Interviewer: What is the starting design, and how does it sit on its target?

The target is bacterial 6,7-dimethyl-8-ribityllumazine synthase: MQPTAIDSKSKNHHGERVAFIQACWHKDIVDQSRKGFVAEMIAQGYQESEIDFFEVGGAFELPLHAKLLAKTGRYAGIVAAALVVDGGIYRHEFVAQSVVSGLMQVQLETEVPVFSVSLTPHHFHAGEELHHKFFFEHFVHKGQEAAKTCADTLHKMRVLRRSEHRAVAV

The starting binder is a 72-residue miniprotein: MSLEDFAEQFRDPRGRELARRMVERYENSDDLTDEELMDLFLDAVHAIPDDEDFQTLMDFAAFLLDERRRRR

Folding the sequences together gives this model.
Amino acid sequence: MQPTAIDSKSKNHHGERVAFIQACWHKDIVDQSRKGFVAEMIAQGYQESEIDFFEVGGAFELPLHAKLLAKTGRYAGIVAAALVVDGGIYRHEFVAQSVVSGLMQVQLETEVPVFSVSLTPHHFHAGEELHHKFFFEHFVHKGQEAAKTCADTLHKMRVLRRSEHRAVAV
Amino acid sequence: MSLEDFAEQFRDPRGRELARRMVERYENSDDLTDEELMDLFLDAVHAIPDDEDFQTLMDFAAFLLDERRRRR
Repeated sequence: MQPTAIDSKSKNHHGERVAFIQACWHKDIVDQSRKGFVAEMIAQGYQESEIDFFEVGGAFELPLHAKLLAKTGRYAGIVAAALVVDGGIYRHEFVAQSVVSGLMQVQLETEVPVFSVSLTPHHFHAGEELHHKFFFEHFVHKGQEAAKTCADTLHKMRVLRRSEHRAVAV
Repeated sequence: MSLEDFAEQFRDPRGRELARRMVERYENSDDLTDEELMDLFLDAVHAIPDDEDFQTLMDFAAFLLDERRRRR
């Protein structure tokens, strides 16, 4: 039987939903950021059922997917997660810069905050045990920090939007 | 390239202190497996405040593990 002491935190969100979009490259590492994100959002008073999860083929696809989800009106915030490494036609720095710019544009166009979980390694050699272990553990922390930023920003946006309504209603 | 050269790459005093601790663990690692030494290095990573120093420490850990493997 569950005590009732935890009910009051969940009601403060008024049904706000969050989308978590992740790229499929290095899925086992990026999944750690999902794990860290979910755990921290629950600690902040959200329910796991308030988070919707999506996968895309690669980091380059994150901005359009985020834009389409933002335009549904279902999400108070959107998280975009990837590990961006060399391995394609473009250098990884160019890919990372393009994705960040696109995500910034999405949030400005849609007024839905977008939070990124992304790391561009100096070196990453797939299959190297050390690189894998370091990023595997680090991405839990990255997901936790994104959740803290997400929860804080959603709170601040609620406050800001209440101030706008009060000014209009005068 | 010397171990000192790697330590000088860190700009933040916290990163340098963690790198110094990694060198001490490396120097006292004769009885450790590669896996045990890697776990000690990972423990240092949990204290890293930013992504740049995390990646520099990871590169340094890889360097130290490679040096130990060559000496063994």

Designer: The structures and binding effects discussed here are all computed, with nothing measured. The binder lays its third and fourth helices against a target helix. Its Leu42, Val45, Phe54, Met58 and Ala61 gather around the target's Phe134, while Met38 and Leu65 rest on the target's Leu130. Binder residues Asp39 and Asp51 form salt bridges with the target's Lys133 and Lys142, respectively.

Interviewer: What happens with lysine in place of Phe6, leucine in place of Phe41 and arginine in place of His46?

Designer: That design scores far above the start and becomes the working design. Phe41 only grazes the target's Phe134, whereas leucine settles against it. His46 hardly reaches the target's Glu137, but the long, positive arginine forms a salt bridge with it. Binder residues 45 and 46 also gain backbone hydrogen bonds to the target's His141. The Asp39 salt bridge disappears, as does a like-charge approach between the binder's Glu35 and the target's Glu129. Position 6 has no lasting target contact either way. The mutations arrive together, so none can claim the gain alone.

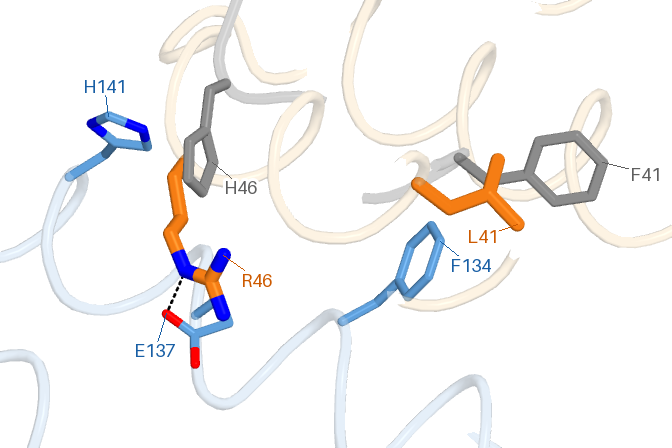
Arginine in place of His46 and leucine in place of Phe41, with old side chains gray, new ones orange, and the target's Phe134, Glu137 and His141 blue. The close-ups each come from a single predicted structure, whose polar contacts are dashed; the text counts only contacts that most of the models share.

Interviewer: And leucine in place of Met58, in the fourth helix?

Designer: It is predicted to strengthen binding, and it is carried forward. Both side chains touch the target's His131 and Phe134, but leucine trades Phe135 for Leu130. Its branched, less flexible shape may fit this hydrophobic patch more snugly.

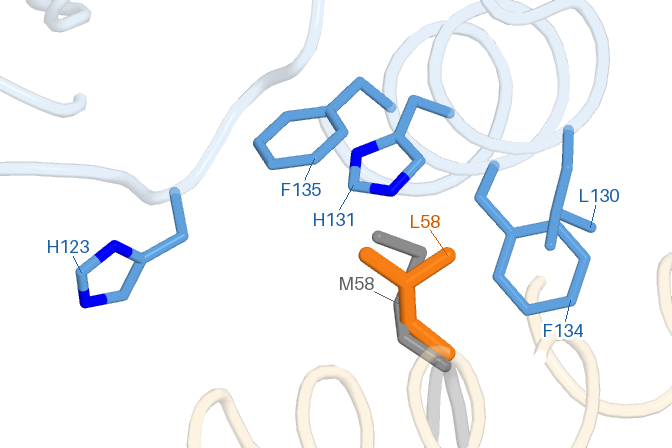
Leucine in place of Met58, beside the target's Leu130, His131, Phe134 and Phe135.

Interviewer: How about lysine in place of Arg46, histidine in place of Pro49 and tyrosine in place of Phe54?

Designer: The result scores far below the working design. No reliable binding arrangement emerges, so the new contacts are unknown. Arg46 pairs with the target's Glu137, Pro49 leans on its His141, and Phe54 nestles among its Phe134, Phe135 and His138. A tyrosine hydroxyl might be hard to bury there, but any of the mutations could be responsible.

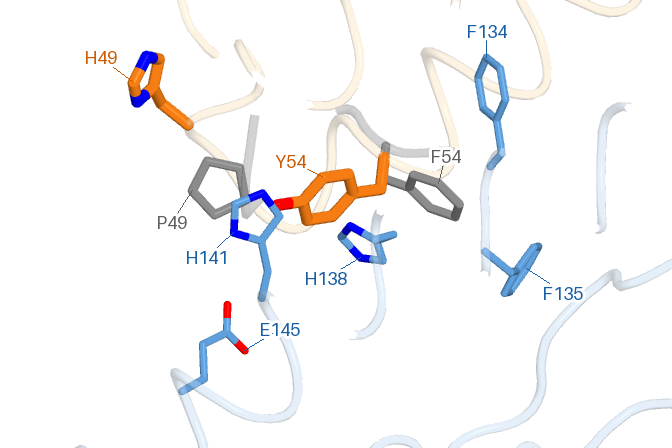
Tyrosine in place of Phe54 and histidine in place of Pro49, overlaid on the earlier pose near the target's Phe134, Phe135, His138 and His141.

Interviewer: What does glutamine in place of Arg72 do?

Designer: Predicted binding is essentially unchanged, so Arg72 stays. Neither residue, at the binder's very tip, keeps in contact with the target.

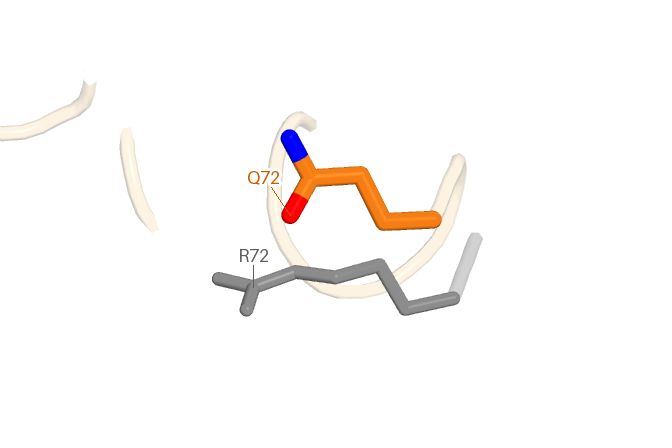
Glutamine in place of Arg72, with no target residue near enough to show.

Interviewer: And glutamate in place of Asp5?

Designer: It scores level with the working design and is not kept. This first-helix position holds its negative charge and has no persistent target contact before or after.

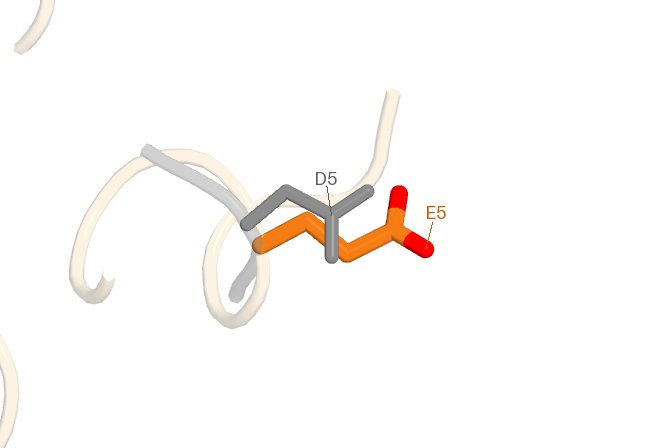
Glutamate in place of Asp5, with no target residue within drawing range.

Interviewer: What about tyrosine in place of Met38, in the third helix?

Designer: That is predicted to weaken binding greatly. Methionine lies against the target's Leu130 and Lys133, while tyrosine keeps only Leu130. The binder's Leu58 picks up the target's Phe135, evidently without compensating. A rigid ring probably cannot follow this surface as a flexible chain can.

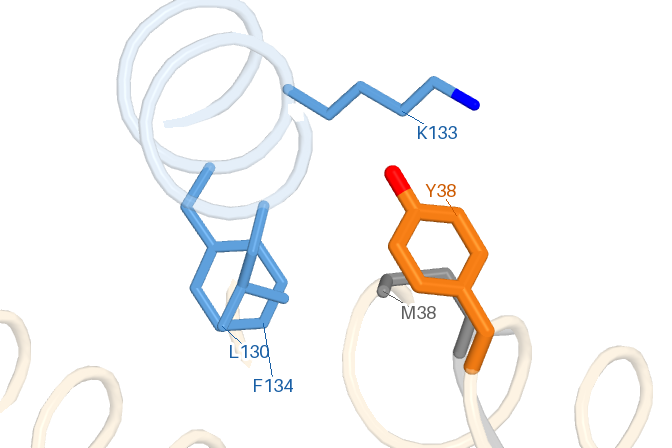
Tyrosine in place of Met38, near the target's Leu130, Lys133 and Phe134.

Interviewer: Suppose there is serine in place of Asp50 and leucine in place of Phe54?

Designer: The design falls far below the working design, and its placement on the target is too uncertain to read. Asp50, in a loop, only brushes the target's His138, whereas Phe54 sits in an aromatic cluster. Losing that ring is a plausible cause, though the serine's effect cannot be separated out.

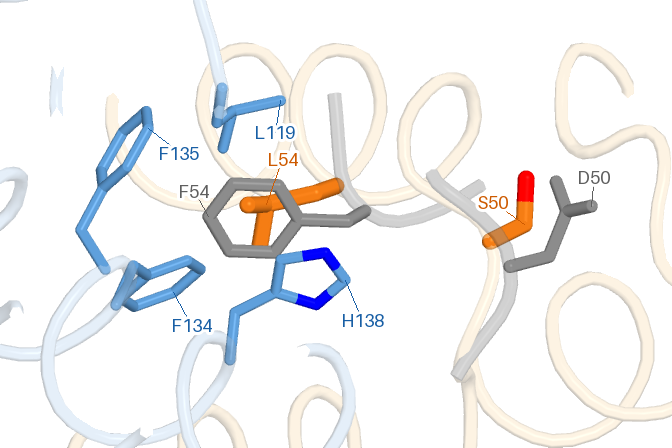
Leucine in place of Phe54 and serine in place of Asp50, with the target's Leu119, Phe134, Phe135 and His138.

Interviewer: How does valine in place of Ala62 fare?

Designer: It scores below the working design. Both residues just skim the target's Leu130, and the binder's Phe54 gains contact with the target's Leu119, so the contacts don't explain the drop. Valine's lower preference for helices may contribute.

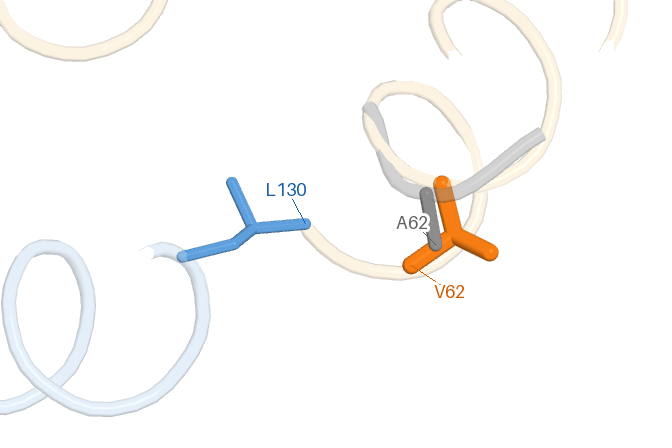
Valine in place of Ala62, next to the target's Leu130.

Interviewer: And tyrosine in place of Leu65, further along that helix?

Designer: The two designs score about the same, and leucine stays. Leucine rests on the target's Leu130, while tyrosine finds no stable partner, suggesting that this edge contact contributes little.

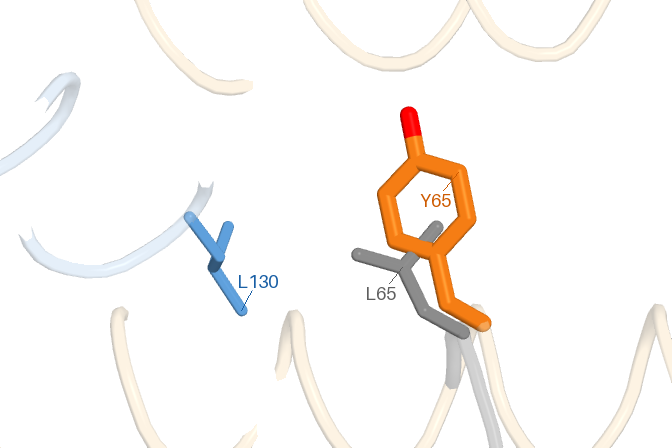
Tyrosine in place of Leu65, shown with the target's Leu130.

Interviewer: What comes of asparagine in place of Asp12 and leucine in place of Val45?

Designer: Together they are predicted to weaken binding. Loop position 12 has no regular target contact in either form. Leucine keeps valine's contacts with the target's Phe134 and Glu137 but loses His138, and the backbone hydrogen bonds from binder residues 45 and 46 to the target's His141 vanish. The larger side chain may hold the helices apart, although it is not tested alone.

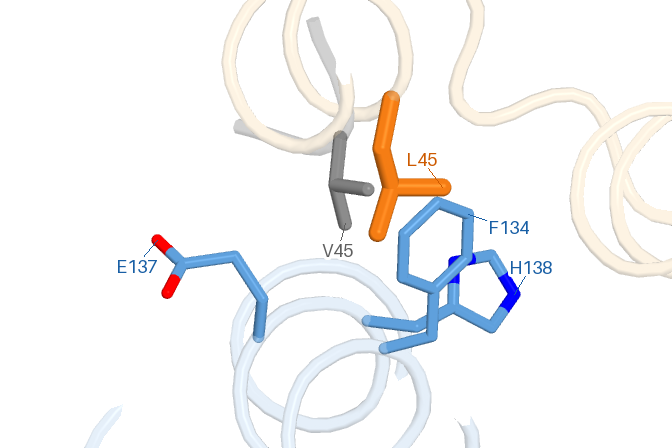
Leucine in place of Val45, facing the target's Phe134, Glu137 and His138.

Interviewer: What about glutamate in place of Met38 with methionine in place of Leu42?

Designer: This pair scores below the working design. Met42 keeps leucine's contacts with the target's Lys133 and Phe134 and adds Glu137. Glu38 keeps the target's Leu130 but loses Lys133, forming no salt bridge despite the opposite charge. The binder's Leu58 shifts from the target's Leu130 to Phe135, and its Leu57 and Ala61 lose packing too. A charge beside this hydrophobic patch may be unsettling it.

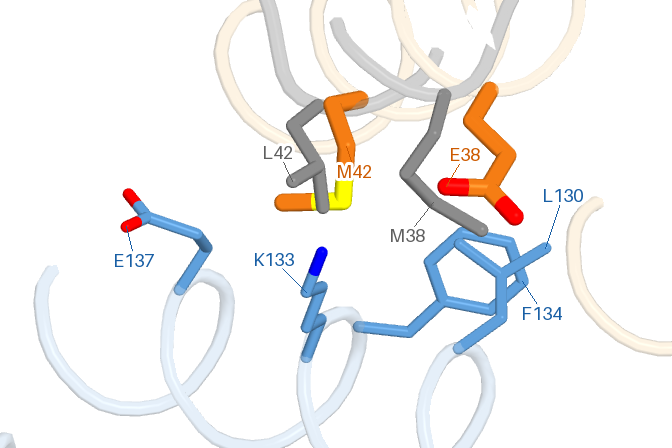
Glutamate in place of Met38 and methionine in place of Leu42, by the target's Leu130, Lys133, Phe134 and Glu137.

Interviewer: And methionine in place of Leu42 with methionine in place of Gln55?

Designer: Predicted binding hardly moves, so neither is adopted. Met42 again adds the target's Glu137. Gln55 has no steady partner in the working design, and methionine only grazes the target's His122, His123 and Phe135. Met42 seems tolerable, which points tentatively to Glu38 as the previous design's problem.

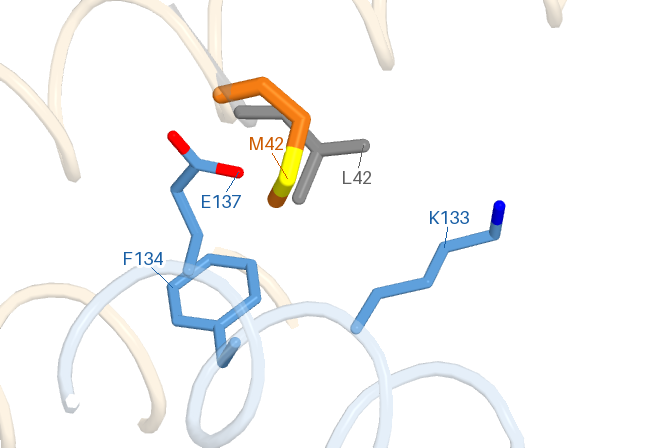
Methionine in place of Leu42, against the target's Lys133, Phe134 and Glu137.

Interviewer: What does asparagine in place of Arg46 do?

Designer: A large weakening of binding is predicted. Asparagine hydrogen-bonds to the target's Glu137, but it is short and neutral and cannot form the salt bridge. The binder shifts, and its residues 45, 46 and 49 all lose their hold on the target's His141. Arginine's reach and charge appear to anchor this end of the helix.

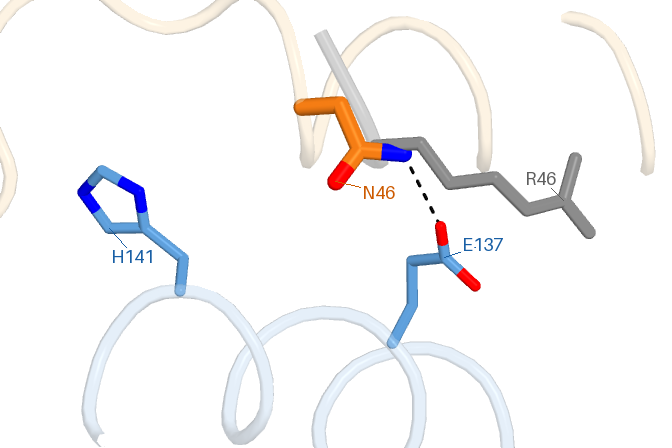
Asparagine in place of Arg46, with the target's Glu137 and His141.

Interviewer: How about proline in place of Asp30 and methionine in place of Gln55?

Designer: This combination scores above the working design and replaces it. Neither residue at loop position 30 engages the target. Met55 lightly touches the target's His123 and Phe135, while the binder's Arg46 loses packing on the target's Glu137 but keeps the salt bridge. These contacts explain little. Proline may stiffen the loop, but neither mutation is tested by itself.

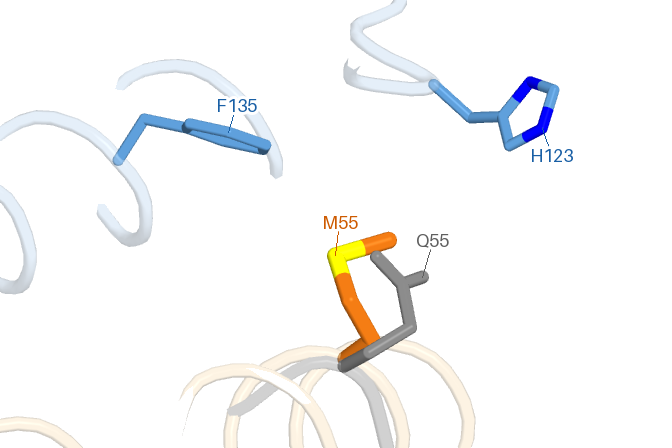
Methionine in place of Gln55, near the target's His123 and Phe135.

Interviewer: And tyrosine in place of Met38, glutamine in place of Asp51 and glutamate in place of Met55?

Designer: It scores far below the working design. Tyr38 again loses the target's Lys133. Gln51 hydrogen-bonds to the target's Lys142 but gives up aspartate's salt bridge there and its hydrogen bond to His138. Glu55 merely skims the target's Pro121, His122 and His123. The binder's Leu57, Leu58 and Ala61 lose some packing, while Arg46 regains its own. Tyr38 is costly alone, so the other mutations' share is unclear.

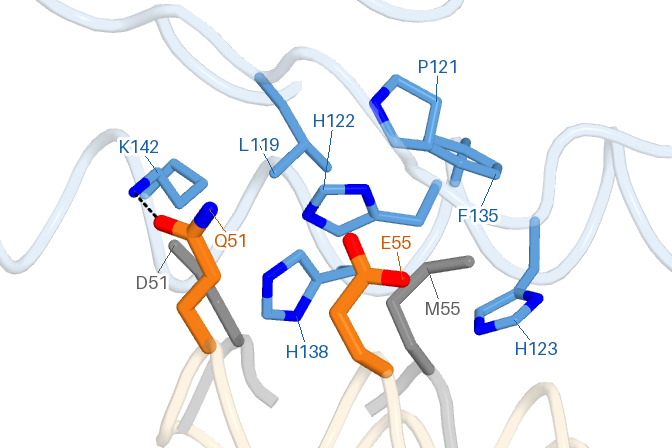
Glutamine in place of Asp51 and glutamate in place of Met55, near the target's His122, His123, His138 and Lys142.

Interviewer: Which design comes out best overall?

Designer: The one carrying Lys6, Pro30, Leu41, Arg46, Met55 and Leu58. It scores far above the start, with a confidently predicted interface.

Its sequence is: MSLEDKAEQFRDPRGRELARRMVERYENSPDLTDEELMDLLLDAVRAIPDDEDFMTLLDFAAFLLDERRRRR

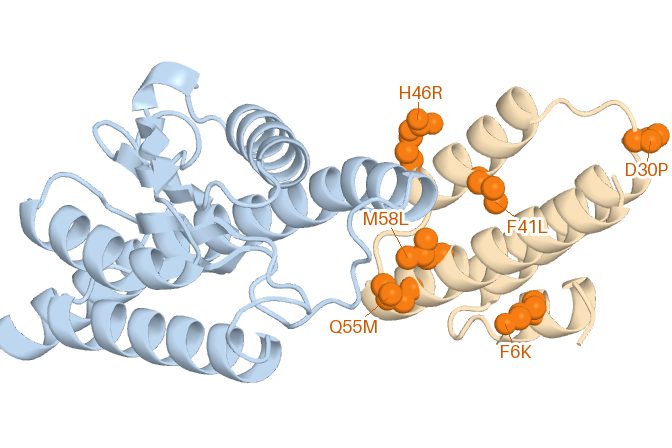
The final complex, with the target pale blue, the binder pale orange and side chains that differ from the start as orange spheres.

Interviewer: So what does this target want from a binder?

Designer: The predictions favor a close hydrophobic fit around the target's Phe134 and Leu130, supplied by the binder's Leu41, Leu42, Leu57, Leu58 and Ala61. They favor flexible methionine at binder position 38 and, less certainly, compact valine at 45 and phenylalanine at 54. Beside that core, they favor a long positive side chain, Arg46, for the target's Glu137, and probably a negative one, Asp51, for its Lys142 and His138. The binder's Val45, Arg46 and Pro49 should stay close to the target's His141. They argue against tyrosine or probably glutamate at binder position 38, a short neutral residue at 46, valine at 62 and, tentatively, extra bulk at 45.